The target was the gamma-soluble NSF attachment protein from Mesangiospermae.

Target sequence: MASSSADPEKLMAKADKLTKLSFTRWNADWKSATALYEQAAIAYRFRKDNEKAKDAFEKASKGQEMISSPWDAAKHMENAGALAKELGLWNEVSDFYRRASEFYRECGRSQPASDALAKGASALEDKAPEEATKLYDDACTLLEEDGKEQMAFDLYRAAASLYVKLEKVLGCRCIPFKTWFSC

Starting nanobody, numbered sequentially like the target: QVQLQESGGGLVQAGDSLRLSCAASGRTFSIKGMGWFRQAPGKEREFVAASDEDEIYADSVKGRFTISRNNAKNTVYLQMNSLKPEDTAVYYCVALALDRIRGSSVPYSVLYWGQGTQVTVSS

Predicted structure:
Amino acid sequence: MASSSADPEKLMAKADKLTKLSFTRWNADWKSATALYEQAAIAYRFRKDNEKAKDAFEKASKGQEMISSPWDAAKHMENAGALAKELGLWNEVSDFYRRASEFYRECGRSQPASDALAKGASALEDKAPEEATKLYDDACTLLEEDGKEQMAFDLYRAAASLYVKLEKVLGCRCIPFKTWFSC
Amino acid sequence: QVQLQESGGGLVQAGDSLRLSCAASGRTFSIKGMGWFRQAPGKEREFVAASDEDEIYADSVKGRFTISRNNAKNTVYLQMNSLKPEDTAVYYCVALALDRIRGSSVPYSVLYWGQGTQVTVSS
Repeated sequence: MASSSADPEKLMAKADKLTKLSFTRWNADWKSATALYEQAAIAYRFRKDNEKAKDAFEKASKGQEMISSPWDAAKHMENAGALAKELGLWNEVSDFYRRASEFYRECGRSQPASDALAKGASALEDKAPEEATKLYDDACTLLEEDGKEQMAFDLYRAAASLYVKLEKVLGCRCIPFKTWFSC
Repeated sequence: QVQLQESGGGLVQAGDSLRLSCAASGRTFSIKGMGWFRQAPGKEREFVAASDEDEIYADSVKGRFTISRNNAKNTVYLQMNSLKPEDTAVYYCVALALDRIRGSSVPYSVLYWGQGTQVTVSS
């Protein structure tokens, strides 16, 4: 148990000890460790230590996965993704939001899974616009495959402005002509 | 992922010897140690022996069992001498690994388990 003024480094160390396996300790206490990782993540974020907060949310997400709580695992992945954006770690932004989407799909929820991909795409628009379009395509495809065509169409329409922005920046007329009409 | 393939189990008489083998495949670079657990009928799974930085034995097998490891082949061996009826169990190979969360440098530890091989010691 951590005190109300607990040092997040001590919380992380205690949680890491609870999950370190050996041949004499072959069962991790993920339930206890996850609670400590979550407390550490909040404390690091309050302190504006974005790199350590991101790492703590990643470990909290792993812990929620290990205790069969994919909804909370996804939430922690989204928090890690937002911190990765603040850190300029664009590959991690993409990976974390894709993993959040995968966890939401395990919950049987296509709309939260699509929303997670769209959040990742939005975070990437300025610095990684090609990857952003891939995430938007995947979000739409996921909704279409689940029979939610109206939602996929609405998302596609909202994402079309990115293709227009890219065309303006590139000055190229190779982009599909339907995006041209959305100006 | 790490996959484990055991061999060498069987039926023997008290006082006999057996040698178990276990080969690891897949992402074997992440393996930090290998070992053996066993589970007798109606009992919980228990530690037998392991080789990581050191060789570690359960008290009940110390002096009778010898673990060895070929790191180049990612293979662990268990030489079981002076077998007793109470050694009868399913023997599981286990690998301790340090894996990483995809897309990050954050590590976590994990145990991979084999399918098990039966050892039966008759009196």

All structures and outcomes described here were predicted by computation, and none was measured.

## Mutant 1: V106→L

As a result of V106→L in CDR3, the binder gained a great deal of predicted affinity. Both side chains lay against target D55, E58 and K59, but the longer leucine probably covered their nonpolar stems better. Binder I101 shifted from target E58 to K59, Y108 reached target W30, and S104 left target F96. This mutant became the parent, the design on which further replacements were made.

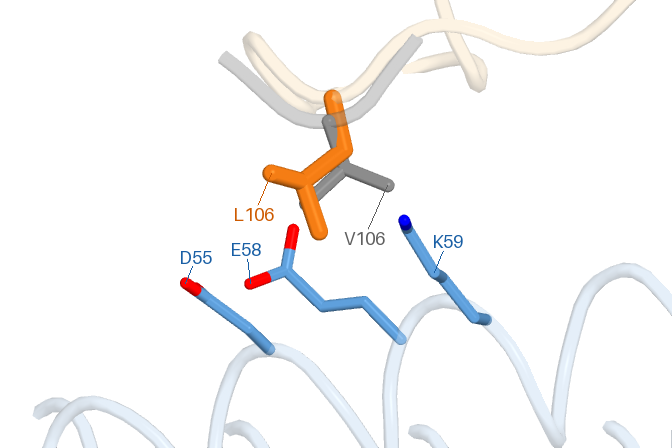
V106→L beside target D55, E58 and K59, with the old side chain gray, the new one orange and the target's residues blue. These views use one predicted model apiece and draw its polar contacts as dashes; the description keeps to bonds found in a majority of the models.

## Mutant 2: V94→A

Compared with the parent, V94→A was predicted to bind much more weakly. This CDR3 valine had rested against F23 in a target loop, and shortening it may have left that ring less enclosed. The mutant had no reliable pose with which to check this, and valine was retained.

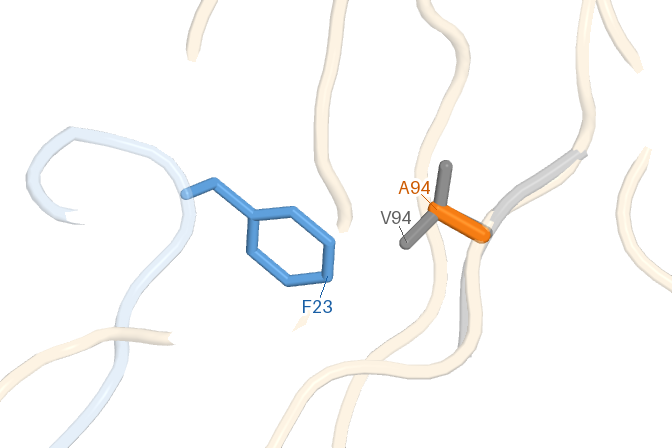
V94→A near target F23, with the mutant overlaid on the parent's pose.

## Mutant 3: I101→V and L111→M

Following I101→V and L111→M, both in CDR3, modelled binding was far weaker. Valine lost isoleucine's hold on target K59 and K62, while methionine kept target W26 and exchanged L21 for F23. Binder R102 also left target R99, and Y108 left target W30. Valine may have been too short to reach the lysines, but the replacements were not separated here. Neither was kept.

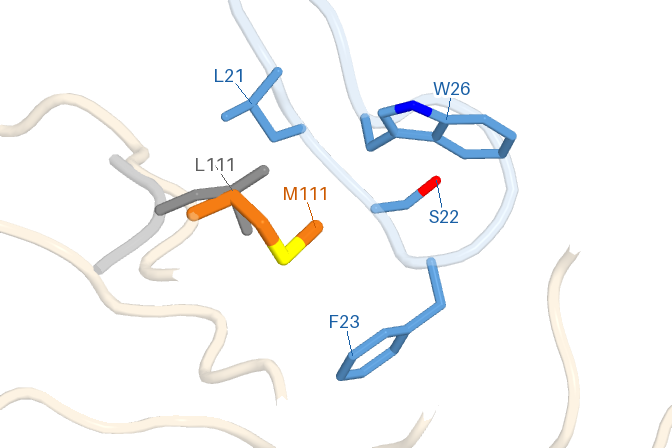
L111→M among target L21, S22, F23 and W26.

## Mutant 4: L96→E and Y108→L

The predicted verdict on L96→E with Y108→L was greatly reduced binding. In the parent's CDR3, L96 touched target L21 and F23, while Y108 lay against target W30 and K62 and hydrogen-bonded to the lysine. Glutamate put a charge in a nonpolar spot, and leucine lacked tyrosine's ring and hydroxyl. Either could have been costly, but no dependable pose emerged. The parent stood.

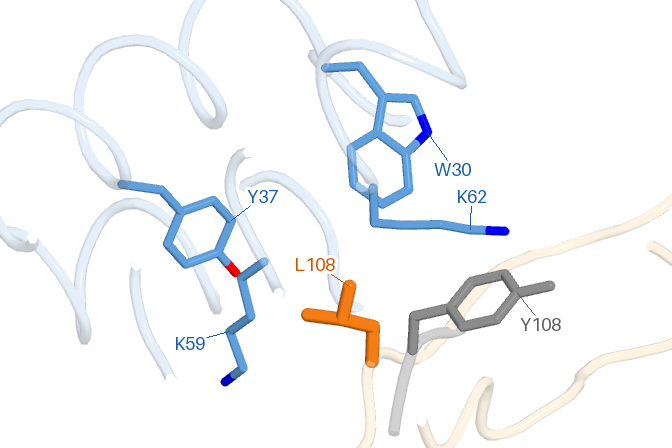
Y108→L near target W30, Y37, K59 and K62.

## Mutant 5: I101→V and R102→F

With I101→V and R102→F, much of the computed affinity was lost. The pair shortened the side chain lying on target K59 and K62 and removed the CDR3 arginine that formed a salt bridge with target E102. The mutant could not be placed with confidence, so the share of each replacement remained unknown. Both were discarded.

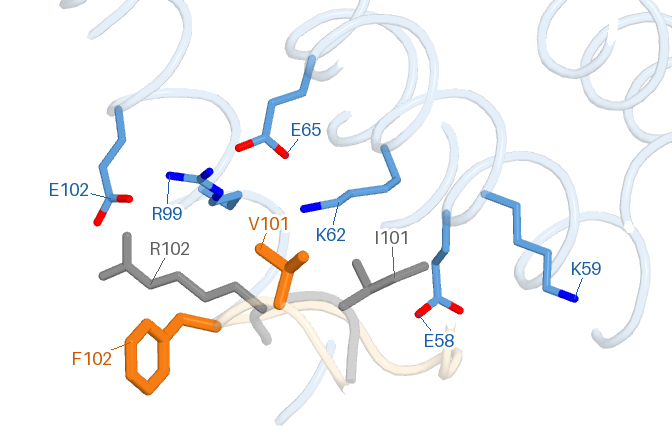
I101→V and R102→F overlaid on the parent's pose, near target K59, K62, R99 and E102.

## Mutant 6: L106→Y

Against the parent, L106→Y was far weaker in the prediction. Tyrosine still lay on target D55, E58 and K59 and added a hydrogen bond to D55. However, binder I101 lost target K59 and L111 lost target L21. The bulky ring probably displaced the rest of CDR3, costing more than the new bond returned. Leucine stayed.

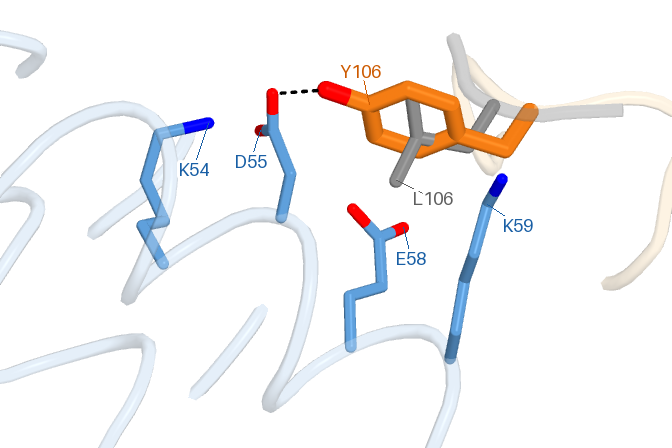
L106→Y beside target K54, D55, E58 and K59.

## Mutant 7: L98→E and L111→M

After L98→E and L111→M, the binder was predicted to bind more strongly. In CDR3, L98 had made no consistent contact, whereas glutamate brought a complementary charge just within reach of target K20. The flexible methionine again traded target L21 for F23 while keeping W26. Either could have helped, and this mutant became the parent. Its success also pointed to I101→V as the likelier problem in mutant 3.

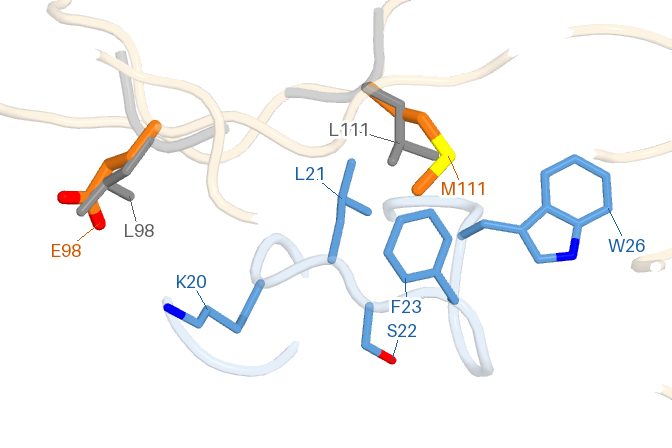
L98→E and L111→M along target K20, L21, F23 and W26.

## Mutant 8: G103→S and L106→S

The computed result of G103→S with L106→S was sharply reduced binding. In CDR3, glycine had grazed target D95 and F96, and its replacement made no stable contact. S106 hydrogen-bonded to target D55 and K59 but gave up leucine's packing. Binder I101 moved from target K59 and K62 to E58, and R102 picked up target E92 and D95. Lost nonpolar cover or lost glycine flexibility could have rearranged the loop. Neither replacement was retained.

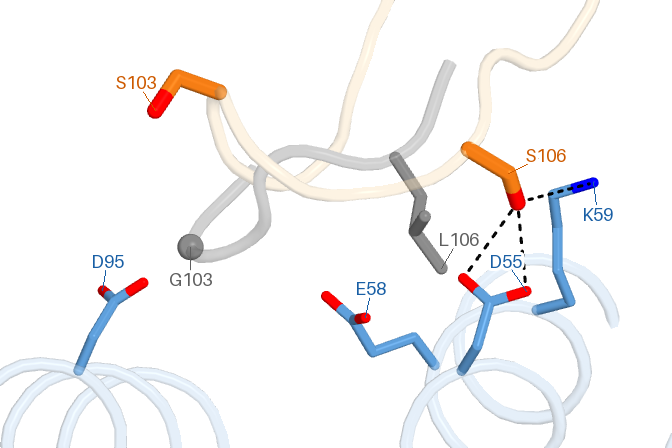
G103→S and L106→S near target D55, E58, K59 and D95.

## Mutant 9: I101→M and S104→T

I101→M and S104→T together caused a large loss of predicted affinity. Methionine preserved the contacts with target K59 and K62. Threonine kept the hydrogen bond from CDR3 to target E58 and added packing against E58 and F96, and binder R102 gained a backbone hydrogen bond with target R99. Yet binder Y108 lost both target W30 and its hydrogen bond to K62, which may have outweighed these additions. The parent was unchanged.

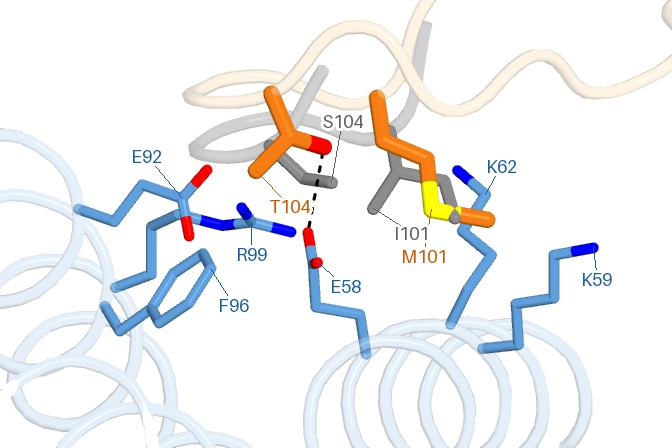
I101→M and S104→T near target E58, K59, K62 and F96.

## Mutant 10: G35→F and L106→N

Relative to the parent, G35→F with L106→N was modelled as much weaker. G35 in CDR1 had only brushed target F23, and a phenylalanine there may have crowded the target's ring. Asparagine made the side chain facing target D55, E58 and K59 polar. Without a trustworthy pose, both explanations remained conjecture, and the pair was dropped.

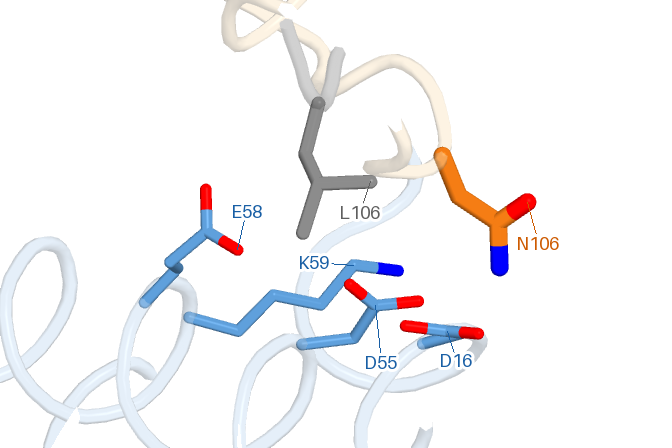
L106→N near target D55, E58 and K59, with the mutant overlaid on the parent's pose.

## Mutant 11: E98→L and S105→R

Following E98→L and S105→R, the binder was expected to hold the target far more weakly. Leucine gave up the light contact with target K20. CDR3 position 105, previously at the fringe of target E58 and E92, now formed a salt bridge with E92 and lay against F96. Meanwhile, binder I101 lost target K59 and R102 left target R99. Removing the glutamate or accommodating the long arginine could have been responsible. Neither was carried forward.

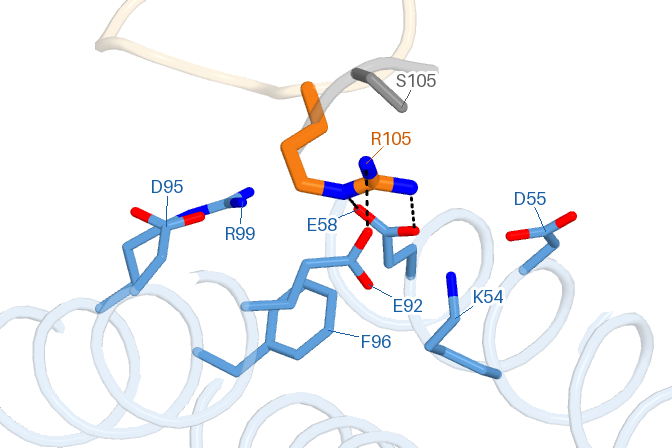
S105→R near target E58, E92, D95 and F96.

## Mutant 12: V94→A

The verdict on V94→A in this parent was essentially unchanged predicted binding. Alanine kept only a faint contact with target F23, yet the large penalty of mutant 2 did not recur. The parent now carried E98 and M111, and methionine's contact with F23 may have made valine dispensable. With no gain, the parent was kept.

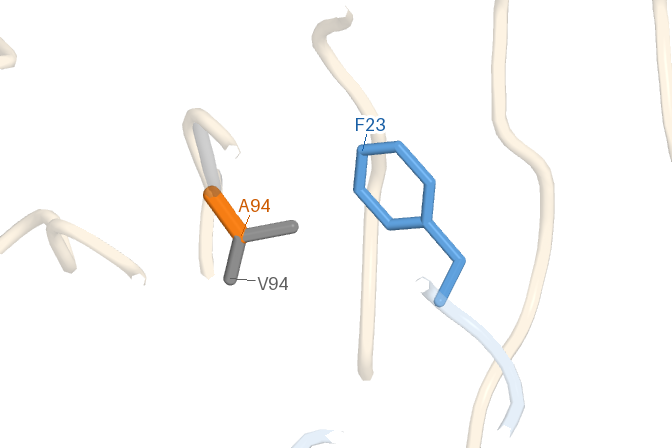
V94→A beside target F23.

## Mutant 13: V94→A and R100→P

As a result of V94→A and R100→P, predicted affinity rose. Alanine again only skimmed target F23, and CDR3 position 100 made no lasting contact as either arginine or proline. Since V94→A alone had been neutral in this parent, the gain probably came from proline. The contacts did not explain it, although proline may have stiffened the loop in a suitable shape. This mutant became the parent.

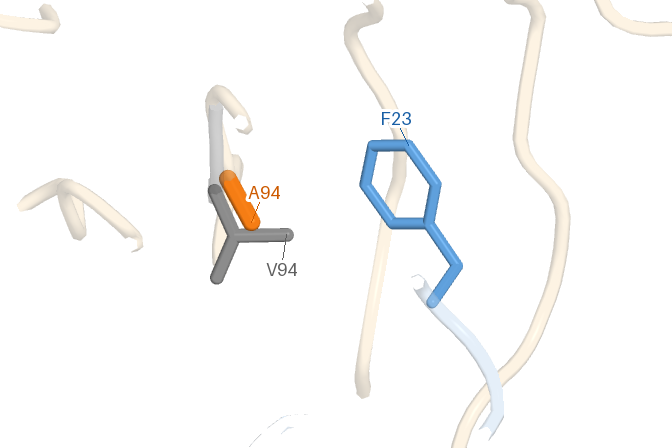
V94→A next to target F23.

## Mutant 14: R102→S

Set against the parent, R102→S was weaker in the model. Serine touched target F96 but gave up the salt bridge with target E102 and the packing against R99. Arginine's reach and charge pairing apparently outweighed any repulsion from the similarly charged R99, and it was retained.

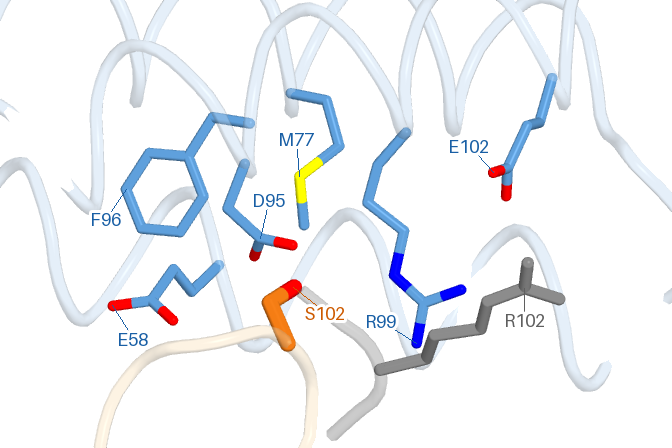
R102→S near target F96, R99 and E102.

## Mutant 15: L106→V and V110→T

With L106→V and V110→T, computed binding became much weaker. Valine still lay on target D55, E58 and K59, and CDR3 position 110 remained at the edge of target L21. Binder I101 regained target E58 and S104 regained target F96, as in the starting design. This echo of mutant 1 in reverse suggested that losing leucine was the main cost, though threonine was not tested alone. The parent stood.

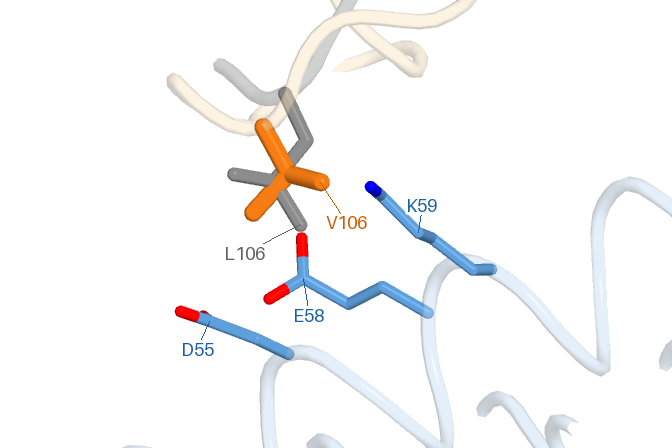
L106→V beside target D55, E58 and K59.

## The final design

Mutant 13 was the best overall and was predicted to bind far more strongly than the starting nanobody. It carried V94→A, L98→E, R100→P, V106→L and L111→M. Its interface was modelled with confidence and included a salt bridge from binder E98 to target K20.

Final sequence: QVQLQESGGGLVQAGDSLRLSCAASGRTFSIKGMGWFRQAPGKEREFVAASDEDEIYADSVKGRFTISRNNAKNTVYLQMNSLKPEDTAVYYCAALAEDPIRGSSLPYSVMYWGQGTQVTVSS

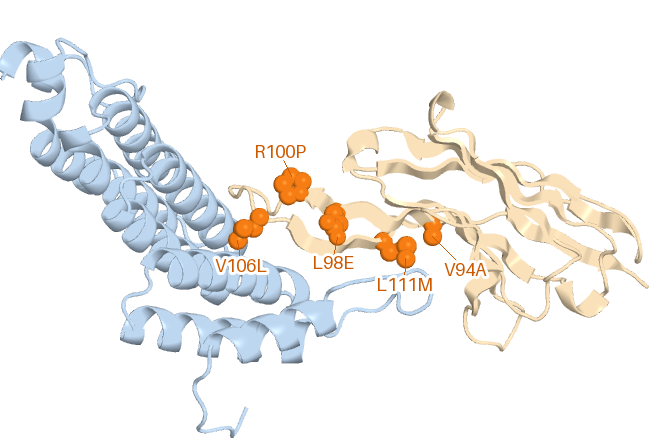
The final complex, with the target pale blue, the binder pale orange and the side chains that differ from the start as orange spheres.

## What this target wants

The predictions favored nonpolar and aromatic side chains around the target loop bearing L21, F23 and W26. Binder F37, F47, A50, L96, M111 and W113 supplied them, with S109 hydrogen-bonding to the backbone of target L21 and the acidic E98 facing target K20. Alanine at binder position 94 was tolerated only once E98 and M111 were present.

On the target's helices, the predictions favored covering the stems of charged residues while making selected polar bonds. Leucine at binder position 106 suited target D55, E58 and K59, and I101 lay along target K59 and K62. Binder Y108 engaged target W30 and K62, S104 hydrogen-bonded to target E58, and the long, basic R102 reached target E102. Proline appeared helpful at binder position 100, without steady target contact.

The clearest things to avoid were valine or tyrosine at binder position 106 and serine at 102. Polar residues at 106, replacements of I101 or Y108, a charge at 96 and bulk at 35 also fared poorly, though only in pairs. A new hydrogen bond or salt bridge was not favored when it came at the expense of packing elsewhere in CDR3.